# An antibody Fv against a phosphoribosylglycinamide synthetase C domain

The starting design was an antibody Fv set against a phosphoribosylglycinamide synthetase C domain-containing protein from Staphylococcus, its heavy chain (HC) mainly on loops and its light chain (LC) mainly on strands. No experiments support the structures or binding outcomes described here; all are predictions.

Target: DDVVVGVMLASKGYPGSYAKGTKVAGFELNDTYFVSGLRKEDDAFVTSGGRVILALGKGATIEDAQKVAYNNVEKIKSDNLFYRHDIGNKALNK

Starting design: VH: QVQLLESGGGLVQPGRSLRLSCAASGFTLSDYEMHWVRQPPGKGLEWVSGSEGGGGTIVYADSVKGRFTISRDSAKNSLHLQMNSLRVEDTALYYCAKHGFEFTGGVLLDLGLDIWGQGTMVTVSS VL: AIRMTQSPSSLSASVGDRVTITCRASQSVFNFLNWYQQKPGKAPNLLIYALVNLQSGVPSRFSGSGSGTDFTLTISSLQPEDFATYYCQQSFDDQRTFGGGTKVEIK

Predicted starting complex, target first:
């Protein structure tokens, strides 16, 4: 049985003050992503809360599942959510 | 030194109101999620309410919804719990707690309730 | 609200024993599961956050494991200072519900 790990993407500034209405793309509404603080506005998804979207990873171990989850994080496109080049390396805690 | 200090507890009759305060020092309260957690004498922990630092999401346990109101006073760096229509089952030691987090590159690292006060006792009895 | 069910509600053990405490969630909380230790007359202290991560200062004899709905706190070799009540808590949902607690007592 595989382990499932979720990595939560949050609005910059959470849980303090943060902007809403920031566009988020690069994901599909499927088994890999759980939306939380997102709403559809016209033809785009925009943030509506602090905890925005959960990216899931599945693997034999927690470490394997975390790595997959962070790879799925990298697919999300947003000026407010994707900012650091070292996300995967730091999050995996070498 | 990071600290949380609760106050405002006491003995009250059912149906009455009480207002709890939690003074934070060593950190800016508006930067963090804050929570009230209660513990009836001899029993386990019960989450009561939580709020985001910037005035976003406020959430209540079903057992207190409509009767309790969580709020903040940024000038005093304090968290409050207004408790109306008190019942005997609200009798408990009320803790204030800070939720820890680390935000890196759009990713939230949830660090649990890392700082707790010592609690203030509320007794609801006729 | 997500219900958290802990077992056992209490246990007796000797110094040096391996102790296992279980926690079950009514729906998946993924890895958003925390453990707290509370000694009599004191506020709870965070032990483990996000399923497996030890809070700073927590001895390595404590470990967390599990996935989804079923979680375990293990104390590999019980020490005198570990006699306390332990609580699990999910932080996936906005309502941060706790388990009922497990009291670990001296045999």
């Amino acid at each position: 049985d595989d382990v499932v790990v979720g990595v939560m993407l949050a609005s910059k500034g959470y849980p303090g003050s943060y902007a809403k209405g920031t566009k988020v793309a690069g994901f599909e509404l499927n088994d890999t992503y759980f939306v939380s603080g997102l709403r559809k506005e016209d033809d785009a998804f925009v943030t509506s809360g602090g905890r925005v979207i959960l990216a899931l990873g599945k693997g034999a171990t927690i470490e394997d599942a975390q790595k997959v989850a962070y790879n799925n994080v990298e697919k999300i496109k947003s000026d407010n959510l994707f900012y650091r080049h070292d996300i995967g390396n730091k999050a995996l805690n070498k | 030194q990071v600290q949380l200090l609760e106050s405002g507890g006491g003995l009250v009759q059912p149906g009455r109101s009480l207002r709890l305060s939690c003074a934070a020092s060593g950190f800016t309260l508006s930067d963090y999620e804050m929570h009230w957690v209660r513990q009836p004498p001899g029993k386990g922990l019960e989450w009561v309410s939580g709020s985001e630092g910037g005035g976003g999401t406020i959430v209540y346990a079903d057992s207190v919804k409509g009767r309790f109101t969580i709020s903040r006073d940024s000038a005093k760096n304090s968290l409050h719990l207004q408790m109306n229509s008190l019942r005997v089952e609200d009798t408990a030691l009320y803790y204030c707690a800070k939720h820890g987090f680390e935000f890196t590159g759009g990713v939230l690292l949830d660090l649990g309730l890392d700082i707790w006060g010592q609690g203030t006792m509320v007794t609801v009895s006729s | 609200a997500i219900r958290m069910t802990q077992s056992p509600s209490s246990l007796s053990a000797s110094v040096g024993d391996r102790v296992t405490i279980t926690c079950r969630a009514s729906q998946s909380v993924f890895n958003f599961l925390n453990w707290y230790q509370q000694k009599p007359g004191k506020a709870p202290n965070l032990l483990i956050y996000a399923l497996v991560n030890l809070q700073s200062g927590v001895p390595s004899r404590f470990s967390g494991s599990g996935s989804g709905t079923d979680f375990t706190l293990t104390i590999s070799s019980l020490q005198p200072e570990d006699f306390a009540t332990y609580y699990c808590q999910q932080s996936f949902d906005d309502q941060r519900t706790f388990g009922g607690g497990t009291k670990v007592e001296i045999k």

Numbering is sequential along each chain. Binder residues are marked HC or LC, and unmarked residues belong to the target.

CDR-H1 and CDR-H2 met the loop carrying Tyr14, Pro15 and Tyr18. In CDR-H3, HC Val107 lay against Val7 and Tyr70, while HC Leu108 formed a backbone hydrogen bond with Met8. LC Phe30 and LC Phe32 covered hydrophobic strand residues, and CDR-L3 gathered around Arg51.

## Trial 1: HC T104D and LC F92L

HC Thr104 in CDR-H3 grazed Arg84, and LC Phe92 in CDR-L3 hydrogen-bonded to Arg51 through its backbone. The variant was predicted to bind more tightly than the starting design and became the running best.

HC Asp104 packed against Asn89 and hydrogen-bonded to the backbone of Asn89 and Lys90, while LC Leu92 kept the Arg51 bond. A carboxylate plausibly suited this basic neighborhood, although neither substitution was tested alone.

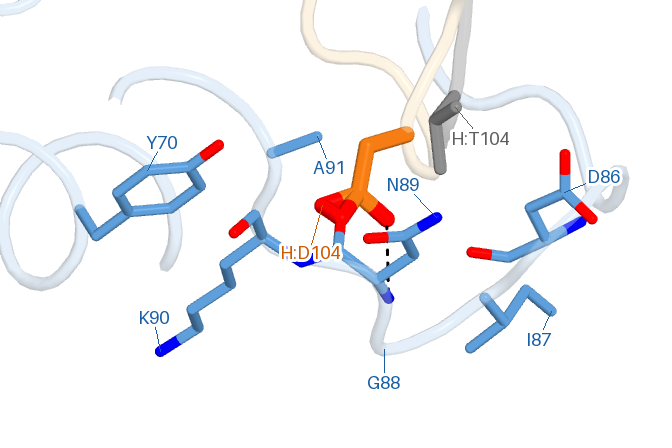
HC T104D near Asn89 and Lys90, with the old side chain gray, the new one orange and target residues blue. Here and below, any dashes link polar atoms that lie close in one sampled model; only those that persist from model to model count as bonds in the text.

## Trial 2: LC N31Y and LC D94W

LC Asn31 in CDR-L1 touched Val5 and hydrogen-bonded to the Gly6 backbone, and LC Asp94 formed a salt bridge with Arg51. The variant was dropped, with far worse predicted binding.

The model could not place it reliably. Exchanging small polar partners for bulky rings may have disrupted either site or both.

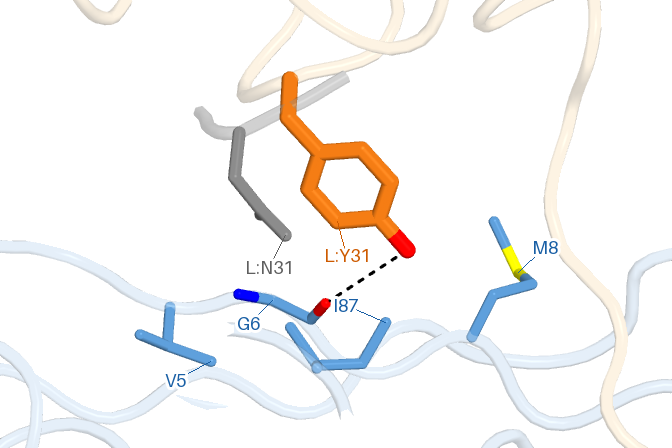
LC N31Y near Val5 and Gly6.

## Trial 3: LC F30R and LC L54T

LC Phe30 rested on Val4, Leu54 and Leu56, whereas LC Leu54 in CDR-L2 had no lasting contact. With these substitutions, predicted affinity fell sharply.

LC Arg30 reached only Leu56, and LC Thr54 stayed clear of the target. Contacts with Val5 and Tyr70 and the Arg51 salt bridge also disappeared. A charge on the hydrophobic strand face was the likelier cause.

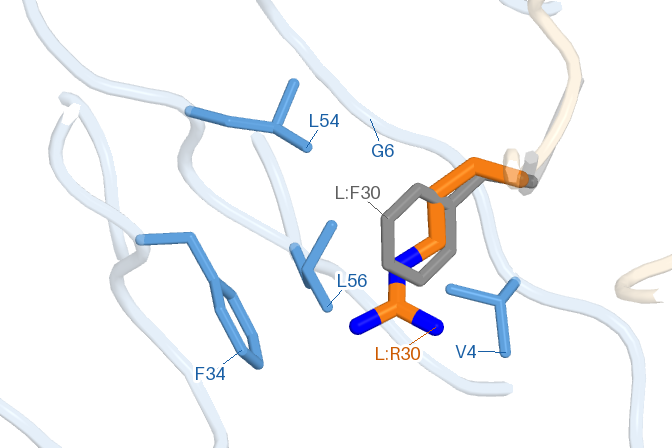
LC F30R near Val4, Leu54 and Leu56.

## Trial 4: LC F30M

This trial changed only LC Phe30, the ring covering Val4, Leu54 and Leu56. Against the running best, the computed outcome was a large loss.

LC Met30 still packed against Phe34, Leu54 and Leu56. Hydrophobicity alone therefore seemed insufficient: a flexible thioether probably filled this surface less well than a rigid, flat ring.

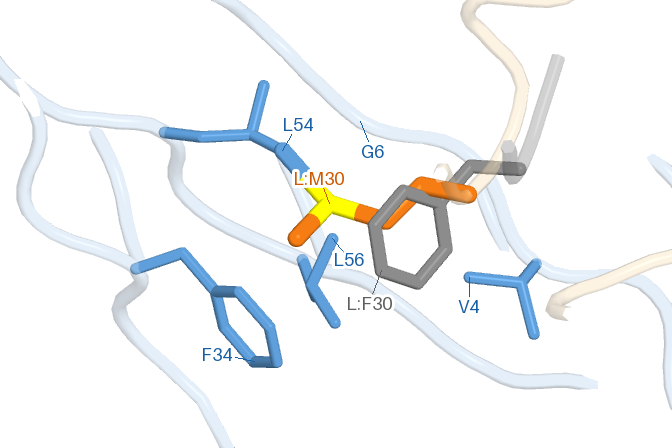
LC F30M near Phe34, Leu54 and Leu56.

## Trial 5: LC V52Y

LC Val52 in CDR-L2 only brushed Ile62. The variant was predicted to bind on par with the running best and was not retained.

LC Tyr52 packed against Ile62, while LC Phe30 lost Val4. These changes may have cancelled, or both contacts may have mattered little.

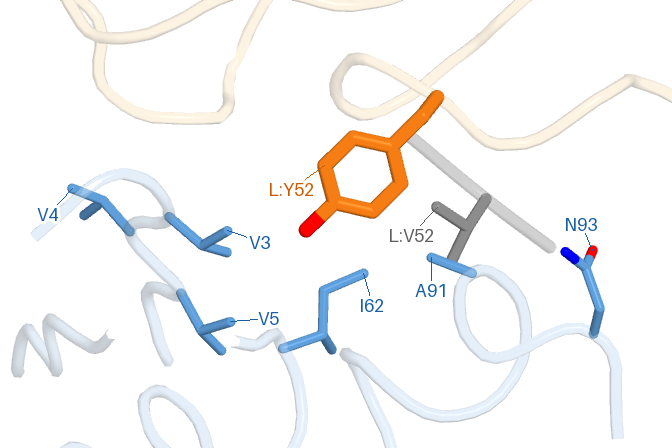
LC V52Y near Val4 and Ile62.

## Trial 6: HC F103L, HC G105N and LC L51Y

All three original residues made faint contacts: HC Phe103 with Ala10, Tyr14 and Tyr83, HC Gly105 with Tyr83 and Asp86, and LC Leu51 with Ile62. The variant had better predicted binding and was kept as the running best.

HC Asn105 packed against Phe82 and Arg84 and hydrogen-bonded to the backbone of Tyr83, Arg84 and Asp86. HC Asp104 gained a salt bridge with Arg84, and HC Gly106 a backbone bond with Leu81. HC Leu103 and LC Tyr51 touched only lightly. An amide suits exposed loop backbone, making the new network a plausible explanation, but no substitution was isolated.

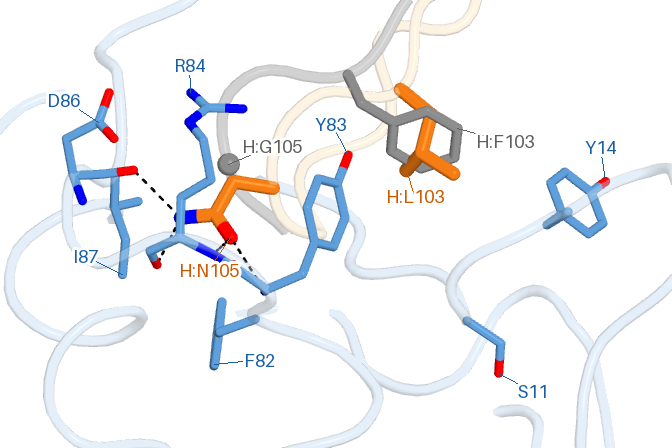
HC G105N and HC F103L near Tyr14, Phe82, Tyr83 and Arg84.

## Trial 7: HC V107D and LC N31T

HC Val107 sat against Val7 and Tyr70, and LC Asn31 bonded to the Gly6 backbone. With this pair introduced, modelled affinity fell steeply.

The binder shifted, bringing HC Asp107 against Arg84 and leaving LC Thr31 without a stable partner. HC Asp104 lost its salt bridge. The hydrophobic site probably disfavored a charge, and threonine may have been too short to reach Gly6.

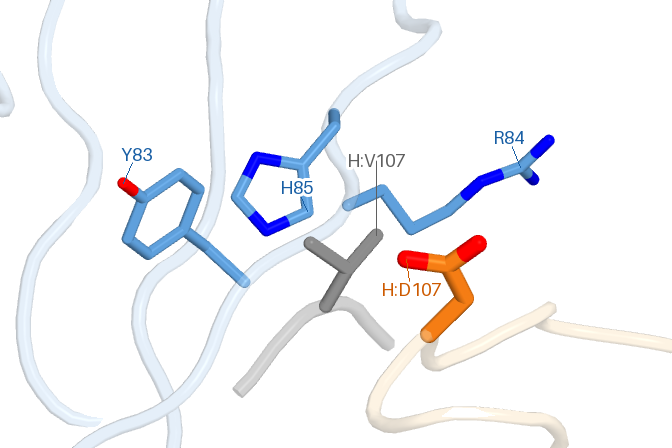
HC V107D near Arg84 and His85, with the old binder laid onto the new pose.

## Trial 8: HC V107L and LC D94E

These conservative substitutions lengthened HC Val107, beside Val7 and Tyr70, and LC Asp94, paired with Arg51. The predicted outcome was a large loss.

HC Leu107 lay against Arg84 and Ile87 instead, LC Glu94 held no contact, and HC Asn105 lost bonds to Tyr83 and Arg84. Side-chain length apparently mattered at one or both positions, even with the chemistry preserved.

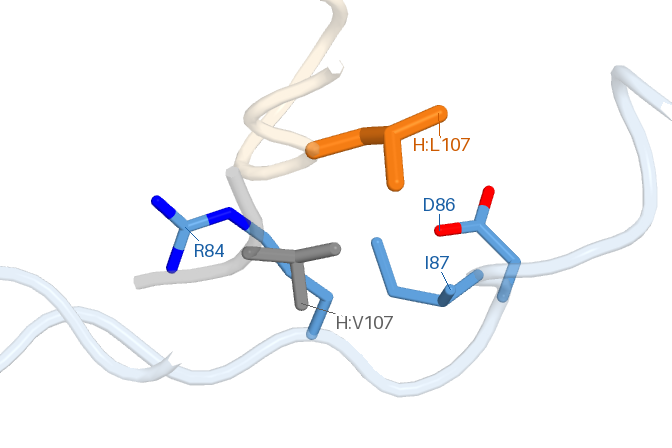
HC V107L near Arg84 and Ile87, with the old binder laid onto the new pose.

## Trial 9: HC L103V and LC S91D

HC Leu103 skimmed Ala10 through Tyr14 and Tyr83, while the LC Ser91 backbone bonded to Arg51. The variant was predicted to bind more loosely than the running best.

HC Val103 merely grazed Phe82. LC Asp91 kept the backbone bond and HC Asp110 gained a salt bridge with Arg51, but HC Asp104 lost its bridge and HC Asn105 its Tyr83 bonds. Disturbance of CDR-H3 may have outweighed the new charge pair.

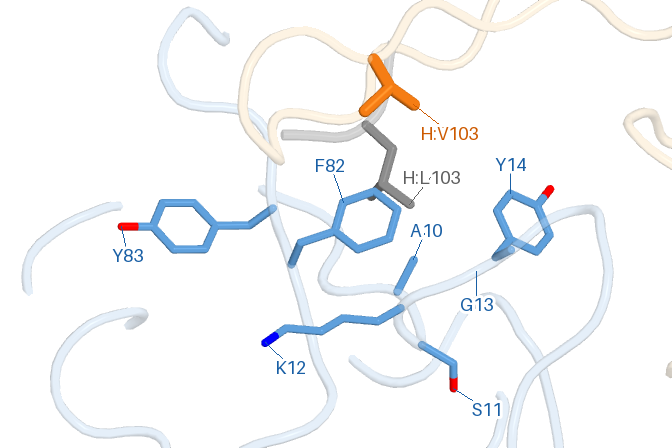
HC L103V near Tyr14, Phe82 and Tyr83.

## Trial 10: HC G53P and LC Y51W

HC Gly53 in CDR-H2 shared a backbone hydrogen bond with Pro15, and LC Tyr51 brushed Val3 and Ile62. The variant was discarded, its computed binding far worse.

HC Pro53 only grazed Tyr18, and LC Trp51 found no stable contact. HC Gly54 also lost its Pro15 bond, and HC Glu52 its Tyr14 packing. Proline lacks a backbone NH and restricts the chain, so it probably spoiled this close approach.

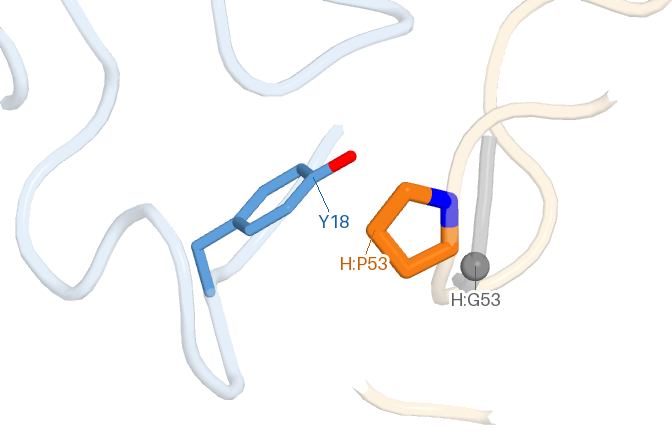
HC G53P near Tyr18, with the old binder laid onto the new pose.

## Trial 11: HC D104Y, HC V107E and LC D93T

HC Asp104 paired with Arg84, HC Val107 contacted Val7 and Tyr70, and LC Asp93 lightly touched Arg51. With all three replaced, predicted affinity fell markedly.

In a shifted pose, HC Tyr104 had no lasting partner, HC Glu107 met Arg84 and His85, and the LC Thr93 backbone bonded to Arg51. HC Asn105 lost Phe82 and Tyr83. As in trials 7 and 8, the replacement for HC Val107 sat outside its original site, suggesting a narrow fit there.

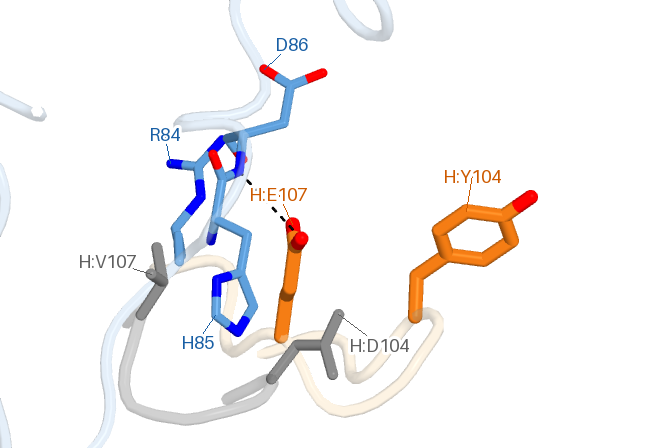
HC V107E and HC D104Y near Arg84 and His85, with the old binder laid onto the new pose.

## Trial 12: HC G106W and LC S91I

HC Gly106 made backbone bonds with Ala10 and Leu81, and LC Ser91 with Arg51. Relative to the running best, the modelled outcome was a loss.

HC Trp106 packed against Leu9 without those bonds, LC Ile91 only brushed Arg51, and HC Asn105 lost bonds to Tyr83 and Arg84. Added bulk likely obstructed backbone pairing at either or both sites.

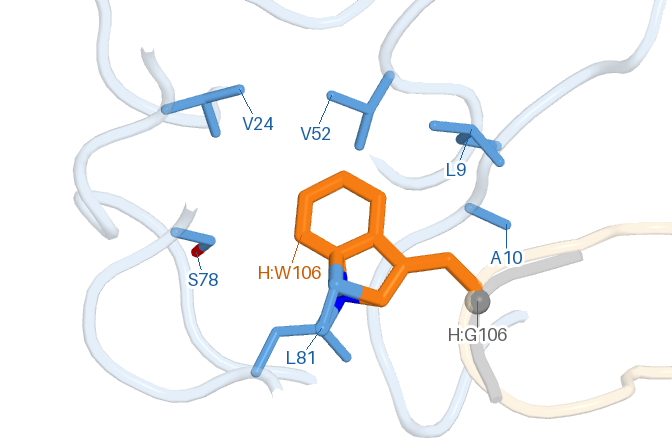
HC G106W near Leu9, Ala10 and Leu81.

## Trial 13: HC F101V, LC F30Y and LC R96G

HC Phe101 rested on Pro15, LC Phe30 on Val4, Leu54 and Leu56, and LC Arg96 lay near the like-charged Arg51. The variant was expected to bind less tightly than the running best.

HC Val101 touched Tyr14 and Pro15, and LC Tyr30 preserved the ring's contacts. With LC Gly96 in place, Arg51 gained salt bridges to HC Glu33 and HC Asp110, although HC Gly106 lost its Leu81 bond. These mostly favorable contacts did not explain the result.

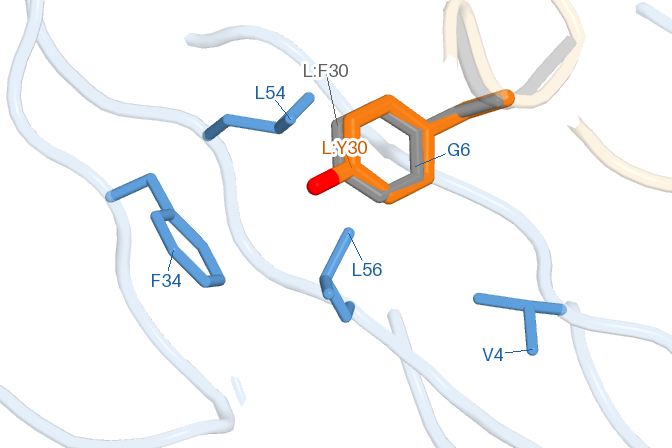
LC F30Y near Val4, Leu54 and Leu56.

## Trial 14: HC E102L

HC Glu102 in CDR-H3 formed a salt bridge with Lys94. The variant showed neither gain nor loss in predicted binding and was set aside.

HC Leu102 made no persistent contact. The bridge, to the last residue of the target sequence, was probably exposed and worth little.

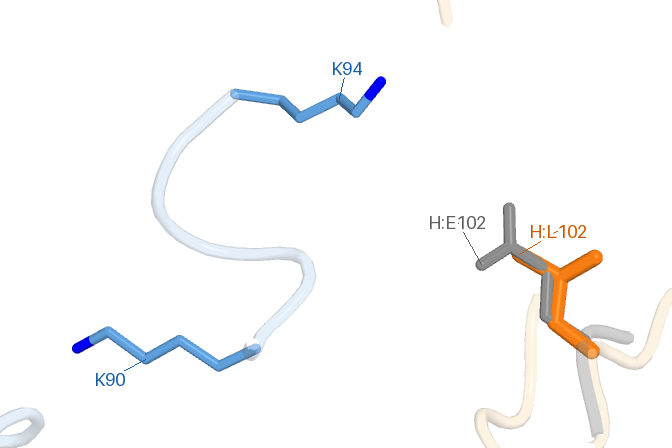
HC E102L near Lys90 and Lys94.

## Trial 15: HC S30T

HC Ser30 in CDR-H1 just reached Gly16. With threonine introduced, computed affinity held steady, and the running best stood.

HC Thr30 grazed Pro15 and Gly16, and HC Glu102 gained a salt bridge with Lys90. An extra methyl at the rim seemed to matter little.

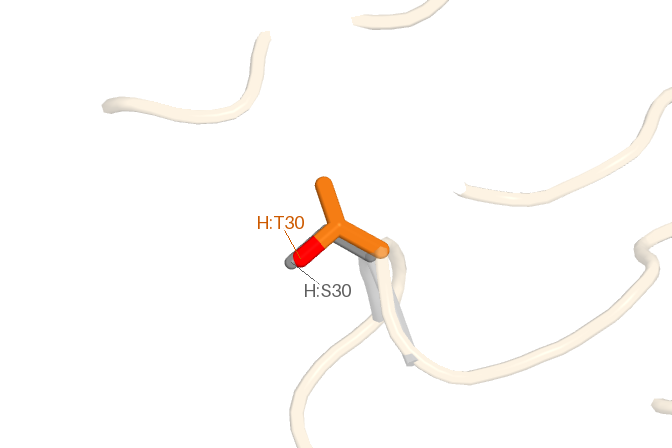
Close-up of HC S30T, with no target residue near enough to be drawn.

## Trial 16: HC E33Y

HC Glu33 in CDR-H1 hydrogen-bonded to Tyr14 and packed against Tyr14 and Pro15. The predicted outcome was a gain, and the variant became the running best.

HC Tyr33 packed against Pro15, and HC Leu103 settled onto Ala10 and Lys12. The Tyr14 hydrogen bond disappeared, as did the bond from HC Gly54 to Pro15. Aromatic rings pair well with proline, and the exchange may also have avoided the cost of burying a carboxylate.

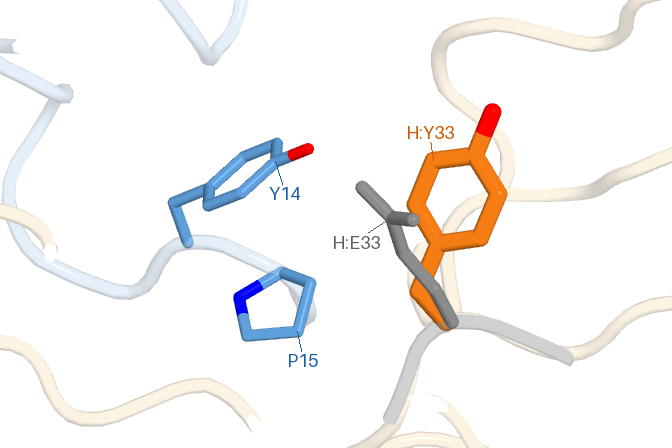
HC E33Y near Tyr14 and Pro15.

## The final design

The best design carried HC E33Y, F103L, T104D and G105N with LC L51Y and F92L. Its interface was modelled with confidence, and its predicted binding was far better than at the start.

Final design: VH: QVQLLESGGGLVQPGRSLRLSCAASGFTLSDYYMHWVRQPPGKGLEWVSGSEGGGGTIVYADSVKGRFTISRDSAKNSLHLQMNSLRVEDTALYYCAKHGFELDNGVLLDLGLDIWGQGTMVTVSS VL: AIRMTQSPSSLSASVGDRVTITCRASQSVFNFLNWYQQKPGKAPNLLIYAYVNLQSGVPSRFSGSGSGTDFTLTISSLQPEDFATYYCQQSLDDQRTFGGGTKVEIK

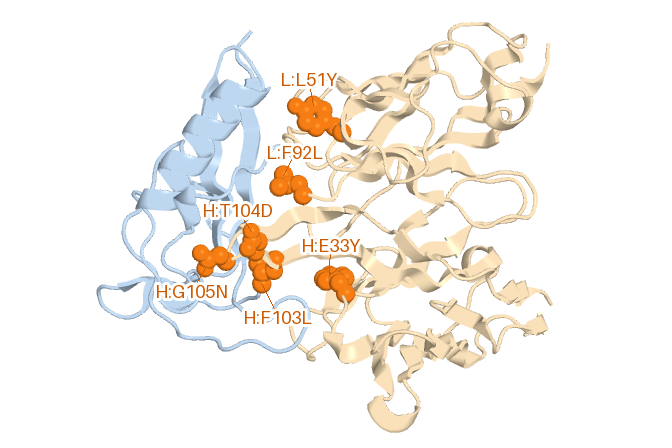
The whole final complex, with the target pale blue, the binder pale orange and side chains that differ from the start as orange spheres.

## What the target wanted

The predictions favored a ring at LC 30, best supported as phenylalanine, over the hydrophobic strands, and tyrosine at HC 33 against Pro15. Evidence from combined substitutions pointed to a closely fitted CDR-H3: aspartate at HC 104 for Arg84 and Lys90, asparagine at HC 105 for loop backbone, glycine at HC 106, and compact valine at HC 107 for Val7 and Tyr70. It also favored retaining HC Gly53, LC Asn31 for Gly6 and LC Asp94 for Arg51. HC Leu108 and LC Phe32 packed against Met8 but were never varied.

The changes to avoid were charged or flexible side chains at LC 30, charge or extra length at HC 107, and bulk or proline where backbones met. The substitutions at HC 30, HC 102 and LC 52 made little predicted difference.